The target is uridylate kinase from a Planctomycetota bacterium, an enzyme that phosphorylates UMP to UDP.

The target sequence, which may be one domain of the protein, is: MKIELSEKKTENCRLTEMLTENLPTPESIIKLGGSLLGLPDLRSRLTNFIGDFSRSCSILICGGGGMVDQVRKWDHIYNLGEARSHWLALRTLSITARVVEKAVPGLELADSVESIEPLWKAGKLPVFDPYQFITELDEGSIDSLPRRWRVTSDSIAARMARVFRARELILLKSTTFPERMSMTEAAELGMVDEYFPTAARDVQRVVAVNLRADNLEESILYSLSTQS

The starting design is a 77-residue minibinder: MTSEKKVEVLKEMARAQIKQMYILGFNLEELTKEGKEVSKISFEIGEELGFDFSEEDYNEIISEIAKEIVEKAYKKK

Here is the predicted structure of the unmutated complex.
């Protein structure tokens, strides 16, 4: 016979443990760089990338684009404070996820971790709104992302890749990364956010792809494998 | 932040959203219809920031911004 208080306490501990163990395990997490949202032919370029993409069970995450830039300006002008500005920036990712979902065929919005696997079974590429993941699952966890300006969508995608144990993280960018550039060097040059090398530590494979290029070649930022 | 400044922040956020959709090729009908669906998140932001307006008033702002952006682009051509 289950005692009500004991059952609830035991279930809470088991649910927390089960959620961690039952997280989806994507092959790839794909991060659409926010600067790409200003590209008039993004619809066709992203559609072609997805159509040529051979990995199954993947997740797309979008940057905030110009809306994040607006939040930064307002923090400077109105002194919103770092925590509120980060929260507002996070909500802009909810907006861009929905915009991209409506713009590109074959995508479907996932606004919770639980919705990812059903979308894979339906043959869809989930475009993920990270709000629930960040506020309900990551917050308070070991190695959780700080609520700081140095943490943007690049680091959110990296955190998801670590937590879900993705095989790779693909950063879709509007420029080509130099050869042999490390994650730390990319952060120093502002090509990823400052926290990204920390957030992506332990991710098996991290690559960047210039979606504006004629050839979608991968620039390897990190690979646990010794392949060159 | 004053209430007037909060309204200005939300209007500029909505403008950034609609401009982004326009760049991606949404026409006026799509900007209005789909913009309202996406702007439900912006309405939630306004509620969190203490902005006191109805969702219907916010949707009217979206429609006005969509018309403004399309009309500006048309006049440049």
């Amino acid at each position: 016979m289950k005692i009500e208080l004991s059952e609830k306490k035991t279930e809470n501990c088991r649910l927390t443990e089960m959620l961690t163990e039952n997280l989806p395990t994507p092959e790839s997490i794909i991060k659409l760089g926010g600067s790409l949202l200003g590209l008039p032919d993004l619809r066709s370029r992203l559609t072609n990338f997805i159509g040529d993409f051979s990995r199954s069970c993947s997740i797309l995450i979008c940057g905030g684009g110009g809306m994040v830039d607006q939040v930064r300006k307002w923090d400077h002008i109105y002194n919103l404070g770092e925590a509120r500005s980060h929260w507002l920036a996070l909500r802009t990712l909810s907006i861009t996820a929905r915009v991209v979902e409506k713009a590109v065929p074959g995508l479907e919005l996932a606004d919770s971790v639980e919705s990812i696997e059903p979308l894979w079974k339906a043959g869809k590429l989930p475009v993920f709104d990270p709000y629930q993941f960040i506020t309900e699952l990551d917050e308070g966890s070991i190695d959780s992302l700080p609520r700081r300006w140095r943490v943007t969508s690049d680091s959110i995608a990296a955190r998801m890749a670590r937590v879900f144990r993705a095989r790779e993280l693909i950063l879709l960018k509007s420029t080509t990364f130099p050869e042999r550039m490390s994650m730390t060097e990319a952060a120093e040059l502002g090509m990823v956010d400052e926290y990204f090398p920390t957030a992506a530590r332990d991710v098996q494979r991290v690559v960047a792809v210039n979606l504006r290029a004629d050839n979608l070649e991968e620039s390897i930022l990190y690979s646990l494998s010794t392949q060159s | 932040m004053t209430s007037e400044k909060k309204v200005e922040v939300l209007k500029e956020m909505a403008r950034a959203q609609i401009k982004q959709m326009y760049i991606l090729g949404f026409n006026l009908e799509e900007l209005t219809k789909e913009g309202k669906e996406v702007s439900k998140i912006s309405f939630e932001i306004g509620e969190e920031l203490g902005f006191d307006f109805s969702e219907e008033d916010y949707n009217e702002i979206i429609s006005e911004i969509a018309k403004e952006i399309v009309e500006k682009a048309y006049k440049k051509k």

The site is mostly helical. It includes a nonpolar stretch of the target (Leu37, Leu42, Ile95, Val99, Ala103) and an aromatic region (Trp74, Tyr78, Trp87), bordered by basic residues such as Arg84, Arg91, Arg98 and Lys102. The binder covers it with two helices and the loop between them.

All structures here are computer models of the target with the binder, and all outcomes are predictions drawn from them, not measurements. Each variant is built on and compared with the reference, the best design so far, which is initially the starting design. Mutations always refer to the binder.

The first variant combines V38L and I45M in helix 2. Val38 lies against the target's Ile95, Arg98, Val99 and Lys102, and Ile45 against its Trp87, Leu88 and Arg91. The variant is expected to be a stronger binder and becomes the reference. Leu38 keeps only Arg98, Met45 keeps Leu88 and Arg91, and binder Glu12 gains a hydrogen bond to target Trp74. Flexible methionine may let the helix settle differently, but the shrinking contacts at both positions do not explain the gain.

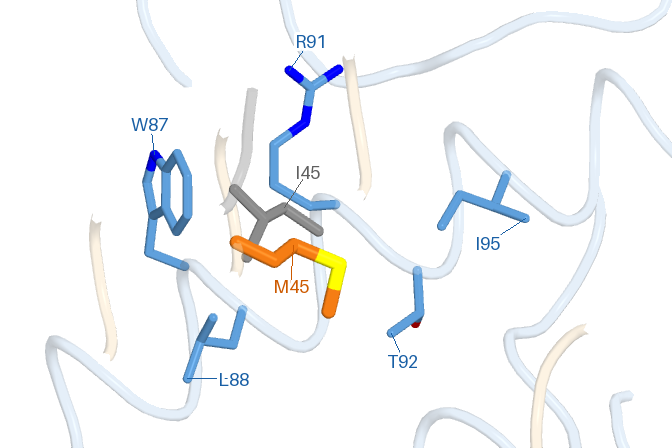
I45M beside target Trp87, Leu88 and Arg91, with the old side chain in gray, the new one in orange and target residues in blue. Each close-up shows one of several predicted models, with close polar atoms joined by dashes; only those that persist from model to model count as bonds in the text.

Q17R and L24F both alter helix 1. Gln17 touches target Met67 and Ile95, while Leu24 rests on target Leu42 and forms a backbone hydrogen bond with Arg43. The predicted effect is negative. Arg17 keeps the same partners, and Phe24 adds the target's Leu37, Val99, Val100 and Ala103. More contact need not mean a better fit: the ring may crowd this patch, or arginine may sit poorly beside nonpolar side chains.

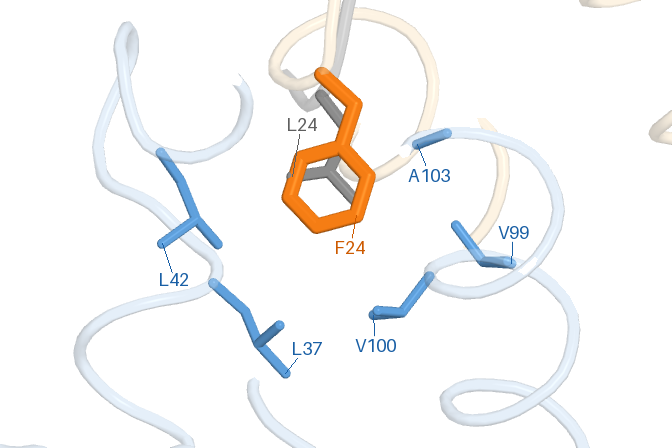
L24F among target Leu37, Leu42, Val99, Val100 and Ala103.

L24Y changes the same leucine on target Leu42, together with E44A, at a glutamate that forms a salt bridge with target Arg91. A weaker binder is expected. Tyr24 reaches into the nonpolar patch and hydrogen bonds to the backbone of target Leu37, but Ala44 makes no lasting contact, and binder Gln20, Phe26 and Glu48 each lose some packing. Ring bulk and the missing charge pair are both plausible causes.

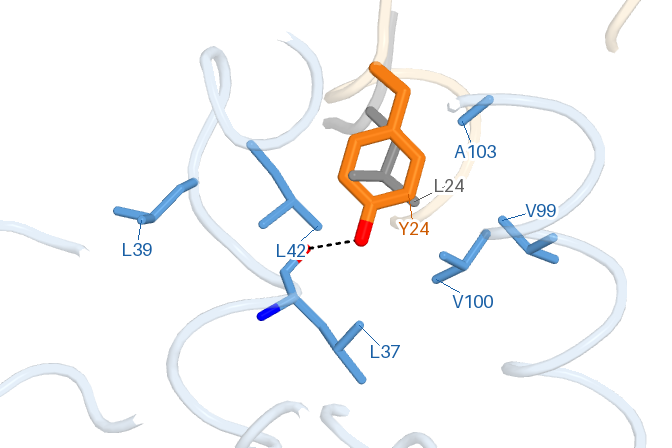
L24Y with target Leu37, Leu42, Val99 and Ala103.

In the variant with K5R and E48D, the original Lys5 only grazes target Tyr78, whereas Glu48 pairs with target Arg84 and lies on Trp87 and Leu88. The predicted effect is neutral, and the reference stays. Arg5 packs against Tyr78 and hydrogen bonds to it, while the shorter Asp48 hardly reaches the target. Either the changes offset each other or the salt bridge to Arg84 contributes little.

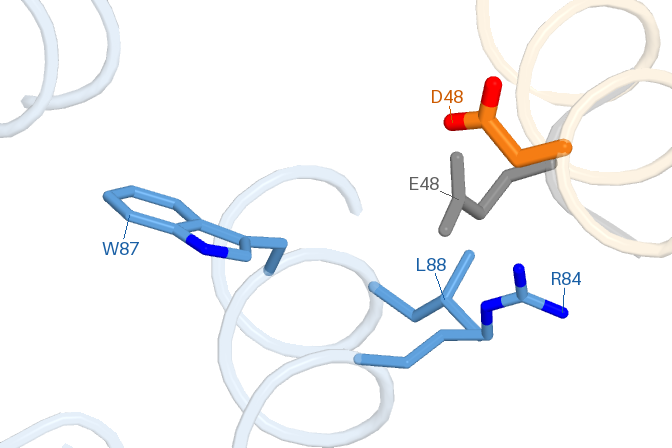
E48D near target Arg84, Trp87 and Leu88.

T32I and L38N fall in helix 2, where Thr32 has no stable contact with the target and Leu38 touches its Arg98. The predicted effect is positive, and both mutations are carried forward. Ile32 stays off the interface and Asn38 still meets Arg98. Binder Gln20 gains a hydrogen bond to the backbone of target Gly66, while binder Glu34 loses its salt bridge with Lys102. A polar amide may suit the arginine's surroundings, though the contacts offer no clear explanation.

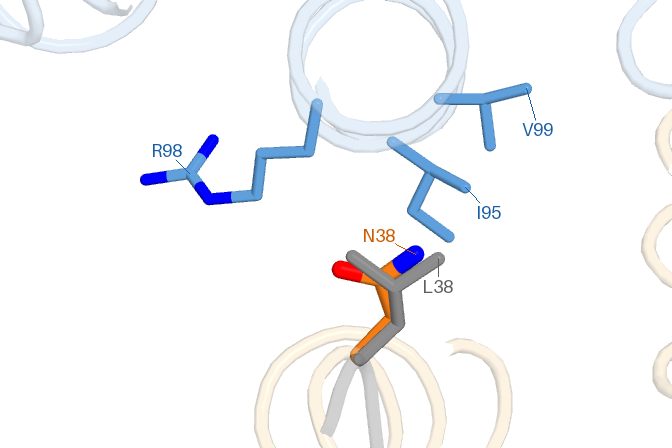
L38N beside target Ile95, Arg98 and Val99.

E12D and Q20R replace two polar residues of helix 1. Glu12 touches target Gln70 and hydrogen bonds to Trp74, and Gln20 lies on target Leu37 while bonding to the Gly66 backbone. This variant is expected to be a weaker binder. Asp12 still meets Gln70 and Arg20 still meets Leu37, but both hydrogen bonds disappear. Aspartate is probably too short to reach the indole, and arginine may be too large for its space.

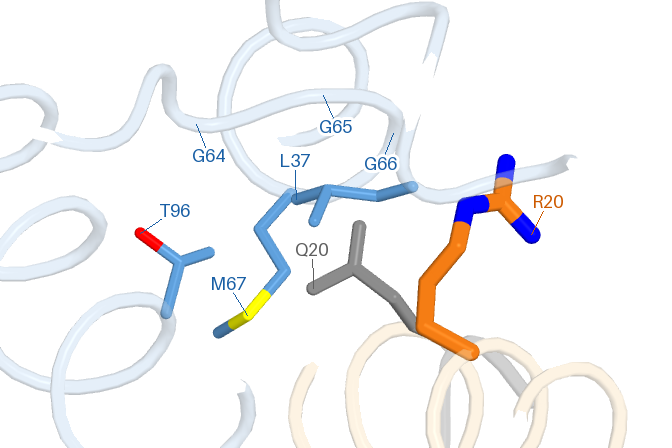
Q20R with target Leu37, Gly66 and Met67.

L24E is paired with E48V. Leu24 sits on target Leu42 with its backbone bond to Arg43, and Glu48 contacts target Arg84, Trp87 and Leu88. The predicted effect is strongly negative. Glu24 remains on Leu42 without the backbone bond, and Val48 keeps its neighbors but loses the salt bridge and backbone bond to Arg84. Stripping water from a carboxylate in a nonpolar patch is costly, which makes L24E the likelier cause, although valine may contribute.

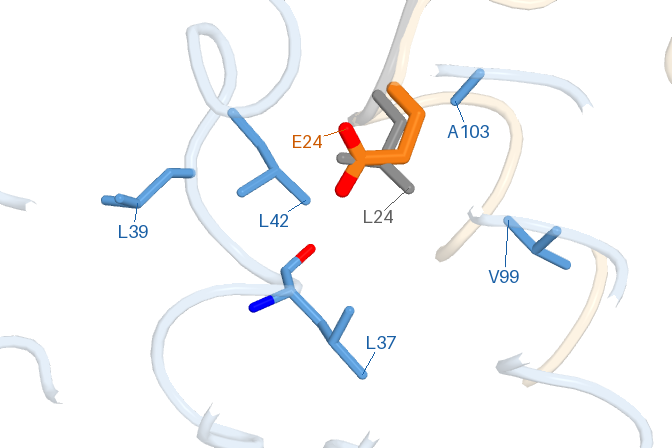
L24E among target Leu37, Leu42, Val99 and Ala103.

I23Y and G25E lie where helix 1 runs into the loop. Ile23 rests on target Gly38, and Gly25 brushes target Arg43. Predicted binding is about the same, so neither is kept. Tyr23 also rests on Gly38, and Glu25 only skims Pro40 and Arg43. These positions seem exposed enough to accept larger side chains without benefiting from them.

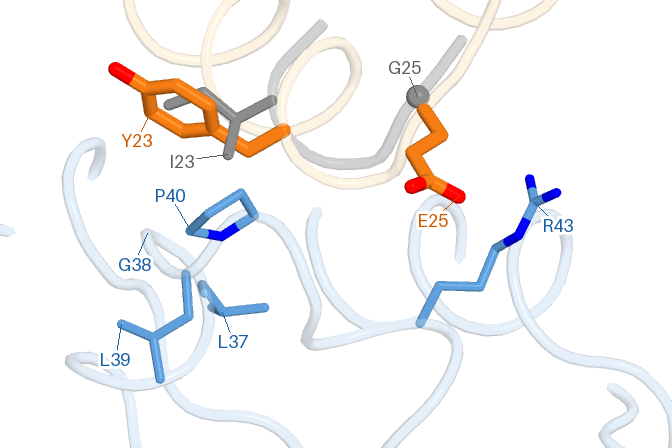
I23Y and G25E beside target Gly38, Pro40 and Arg43.

Next come E48I and S54D. Glu48 has a salt bridge and a backbone hydrogen bond with target Arg84 and lies against Trp87 and Leu88, while loop residue Ser54 has no persistent target contact. The result is expected to be a stronger binder and becomes the reference. Ile48 gives up the salt bridge but keeps the backbone bond and packs against all of these residues, and binder Leu49 adds a backbone bond to Arg84. Isoleucine probably suits the nonpolar surface of the tryptophan, leucine and arginine stem. Asp54 stays clear of the target, though an indirect contribution is possible.

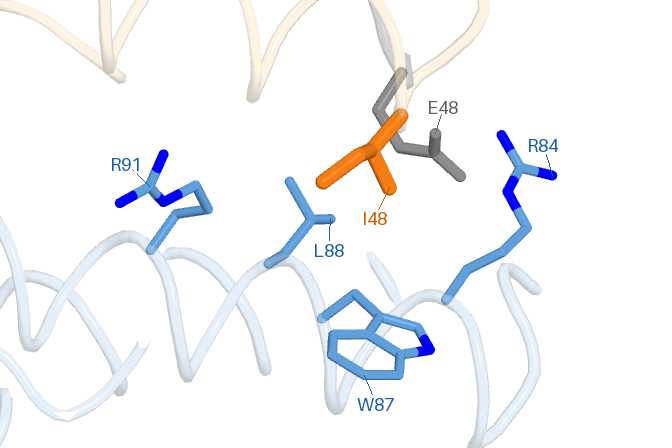
E48I against target Arg84, Trp87 and Leu88.

I23T comes with K40W. Ile23 touches target Gly38 and Pro40, and Lys40 has no regular partner on the target. The predicted effect is negligible, leaving the reference in place. Thr23 retains only Gly38, and Trp40 lies against target Arg98. Tryptophan often stacks well with arginine, but here any benefit appears small or is offset by lost packing.

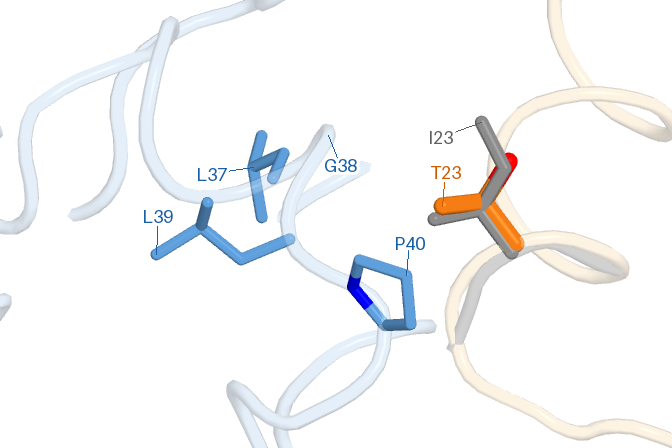
I23T next to target Gly38 and Pro40.

E12Y and Q20Y put aromatic rings in place of the residues that hydrogen bond to target Trp74 and the Gly66 backbone, respectively. A much weaker binder is expected. Tyr12 packs against Gln70 and Trp74 without the hydrogen bond, while Tyr20 keeps the Gly66 bond and touches Leu37 and Met67. Binder Val9, Ala16 and Gln17 all lose contacts, suggesting that the rings push helix 1 out of position.

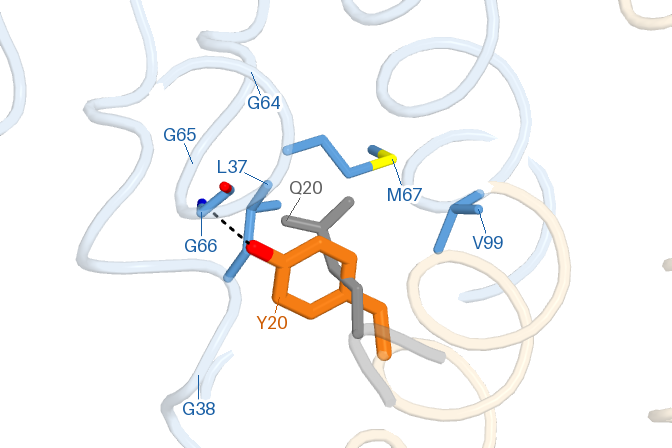
Q20Y with target Leu37, Gly66 and Met67.

K5Q and E44D change the lysine on target Tyr78 and the glutamate paired with target Arg91. Little change in binding is predicted, and the reference stands. Gln5 makes only slight contact with Tyr78, while Asp44 preserves both the packing and the salt bridge. Charge seems to matter more than length at position 44.

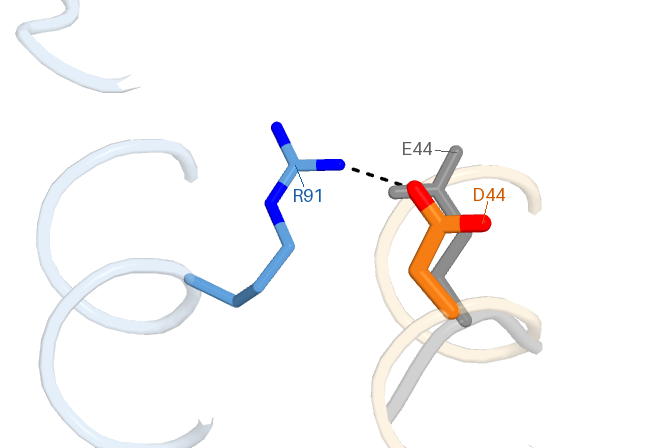
E44D with target Arg91.

F26I alters the loop residue covering target Val99, Lys102 and Ala103, and E44T alters the partner of target Arg91. The predicted effect is negative and large. Ile26 touches the same residues, and Thr44 trades the salt bridge for a hydrogen bond and reaches target Tyr131. Contacts along helix 1 also shift. As with alanine, losing the charge at 44 may hurt, and isoleucine may cover the patch less well than a flat ring.

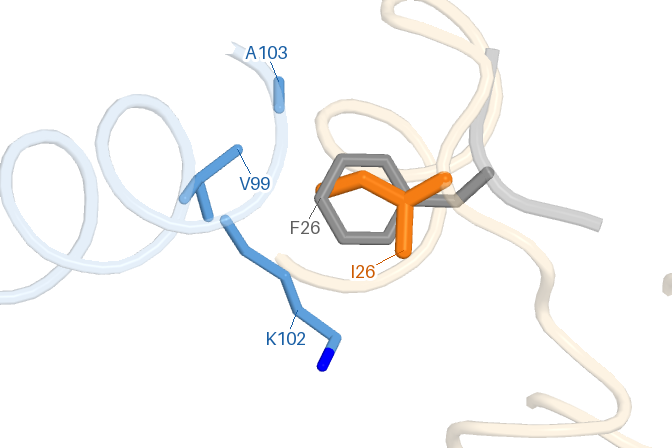
F26I against target Val99, Lys102 and Ala103.

F26H changes that phenylalanine again, now with I41Y, whose isoleucine nestles among target Arg91, Ser94, Ile95 and Arg98. The variant is expected to be a weaker binder. His26 hardly touches the Val99 patch, while Tyr41 keeps its neighbors and adds a hydrogen bond to Arg98. Both replacements of Phe26 are consistent with a need for a large nonpolar ring, though the bulk of Tyr41 may also count.

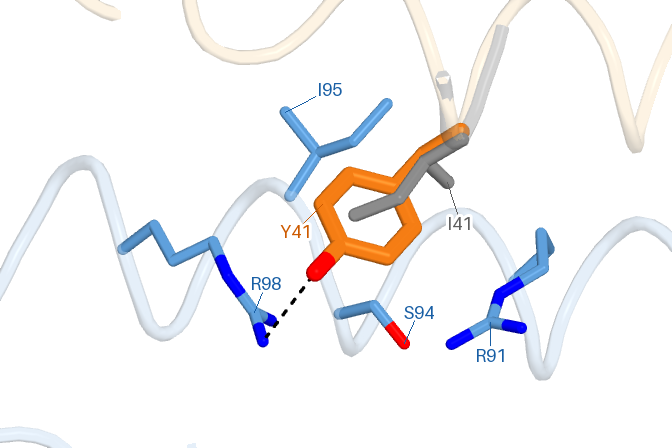
I41Y among target Arg91, Ser94, Ile95 and Arg98.

K5Q, at the contact with target Tyr78, returns alongside A16G, whose alanine touches target Met67 and Gln70. The predicted effect is roughly nil, and neither is adopted. Gln5 rests on Tyr78, Gly16 only grazes Met67, and binder Gln17 loses its packing. The alanine's methyl group apparently contributes little.

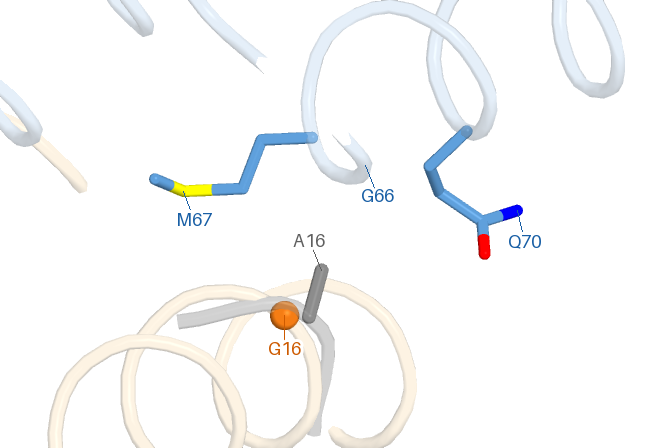
A16G near target Gly66, Met67 and Gln70.

Q20T and L49I introduce β-branched residues. Gln20 contacts target Leu37 and Gly66, and Leu49 touches target Trp74, Leu80 and Leu88, with a backbone bond to Arg84. The variant is expected to bind about as well as the reference, which is retained. Thr20 loses the Gly66 bond and makes only faint contacts, and Ile49 loses just Leu80. The bond to Gly66 therefore looks dispensable, and position 20 may tolerate shrinking better than growing.

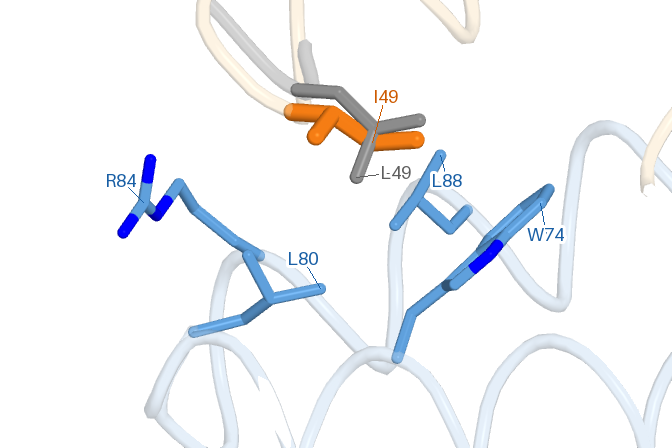
L49I with target Trp74, Leu80, Arg84 and Leu88.

Q20H, at the same glutamine beside target Leu37 and Gly66, is combined with S42L, whose serine lightly touches target Ile95. The predicted effect is negative. His20 hydrogen bonds to the backbones of both Leu37 and Gly66, and Leu42 of the binder packs against Ile95, yet binder Ala16, Phe26 and Glu44 lose some packing. Added bulk at either position may disturb the fit, in line with the arginine and tyrosine variants at 20.

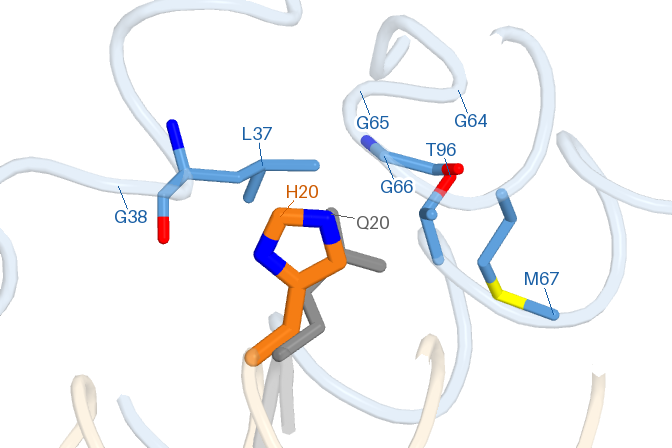
Q20H with target Leu37, Gly66 and Met67.

The best design overall is the reference reached with E48I and S54D. It differs from the start by T32I, V38N (by way of leucine), I45M, E48I and S54D. It is expected to be a much stronger binder than the starting design, and its interface is modeled with confidence.

Its sequence is: MTSEKKVEVLKEMARAQIKQMYILGFNLEELIKEGKENSKISFEMGEILGFDFDEEDYNEIISEIAKEIVEKAYKKK

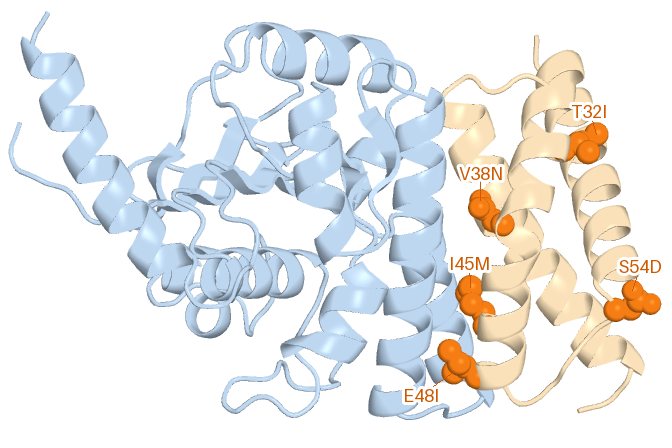
The whole final complex, with the target in pale blue, the binder in pale orange and the side chains that differ from the start as orange spheres.

Because the mutations come in pairs, the preferences at single positions are inferences. The predictions favor nonpolar side chains of well-matched size: Leu24 on target Leu42, Phe26 over target Val99 and Ala103, Ile41 beside target Ile95, and Met45, Ile48 and Leu49 around target Leu88. Among polar residues, they favor an acid at 44 facing target Arg91, a glutamate at 12 that reaches target Trp74, and a modest side chain such as glutamine at 20. Asparagine suits position 38, and positions 5, 16, 23, 25 and 40 appear tolerant. They disfavor rings or a negative charge at 24, bulky residues at 20, replacing Glu12 or Phe26, and removing the charge at 44. Extra contacts are no reliable guide, since several variants that gain them are predicted to be weaker binders.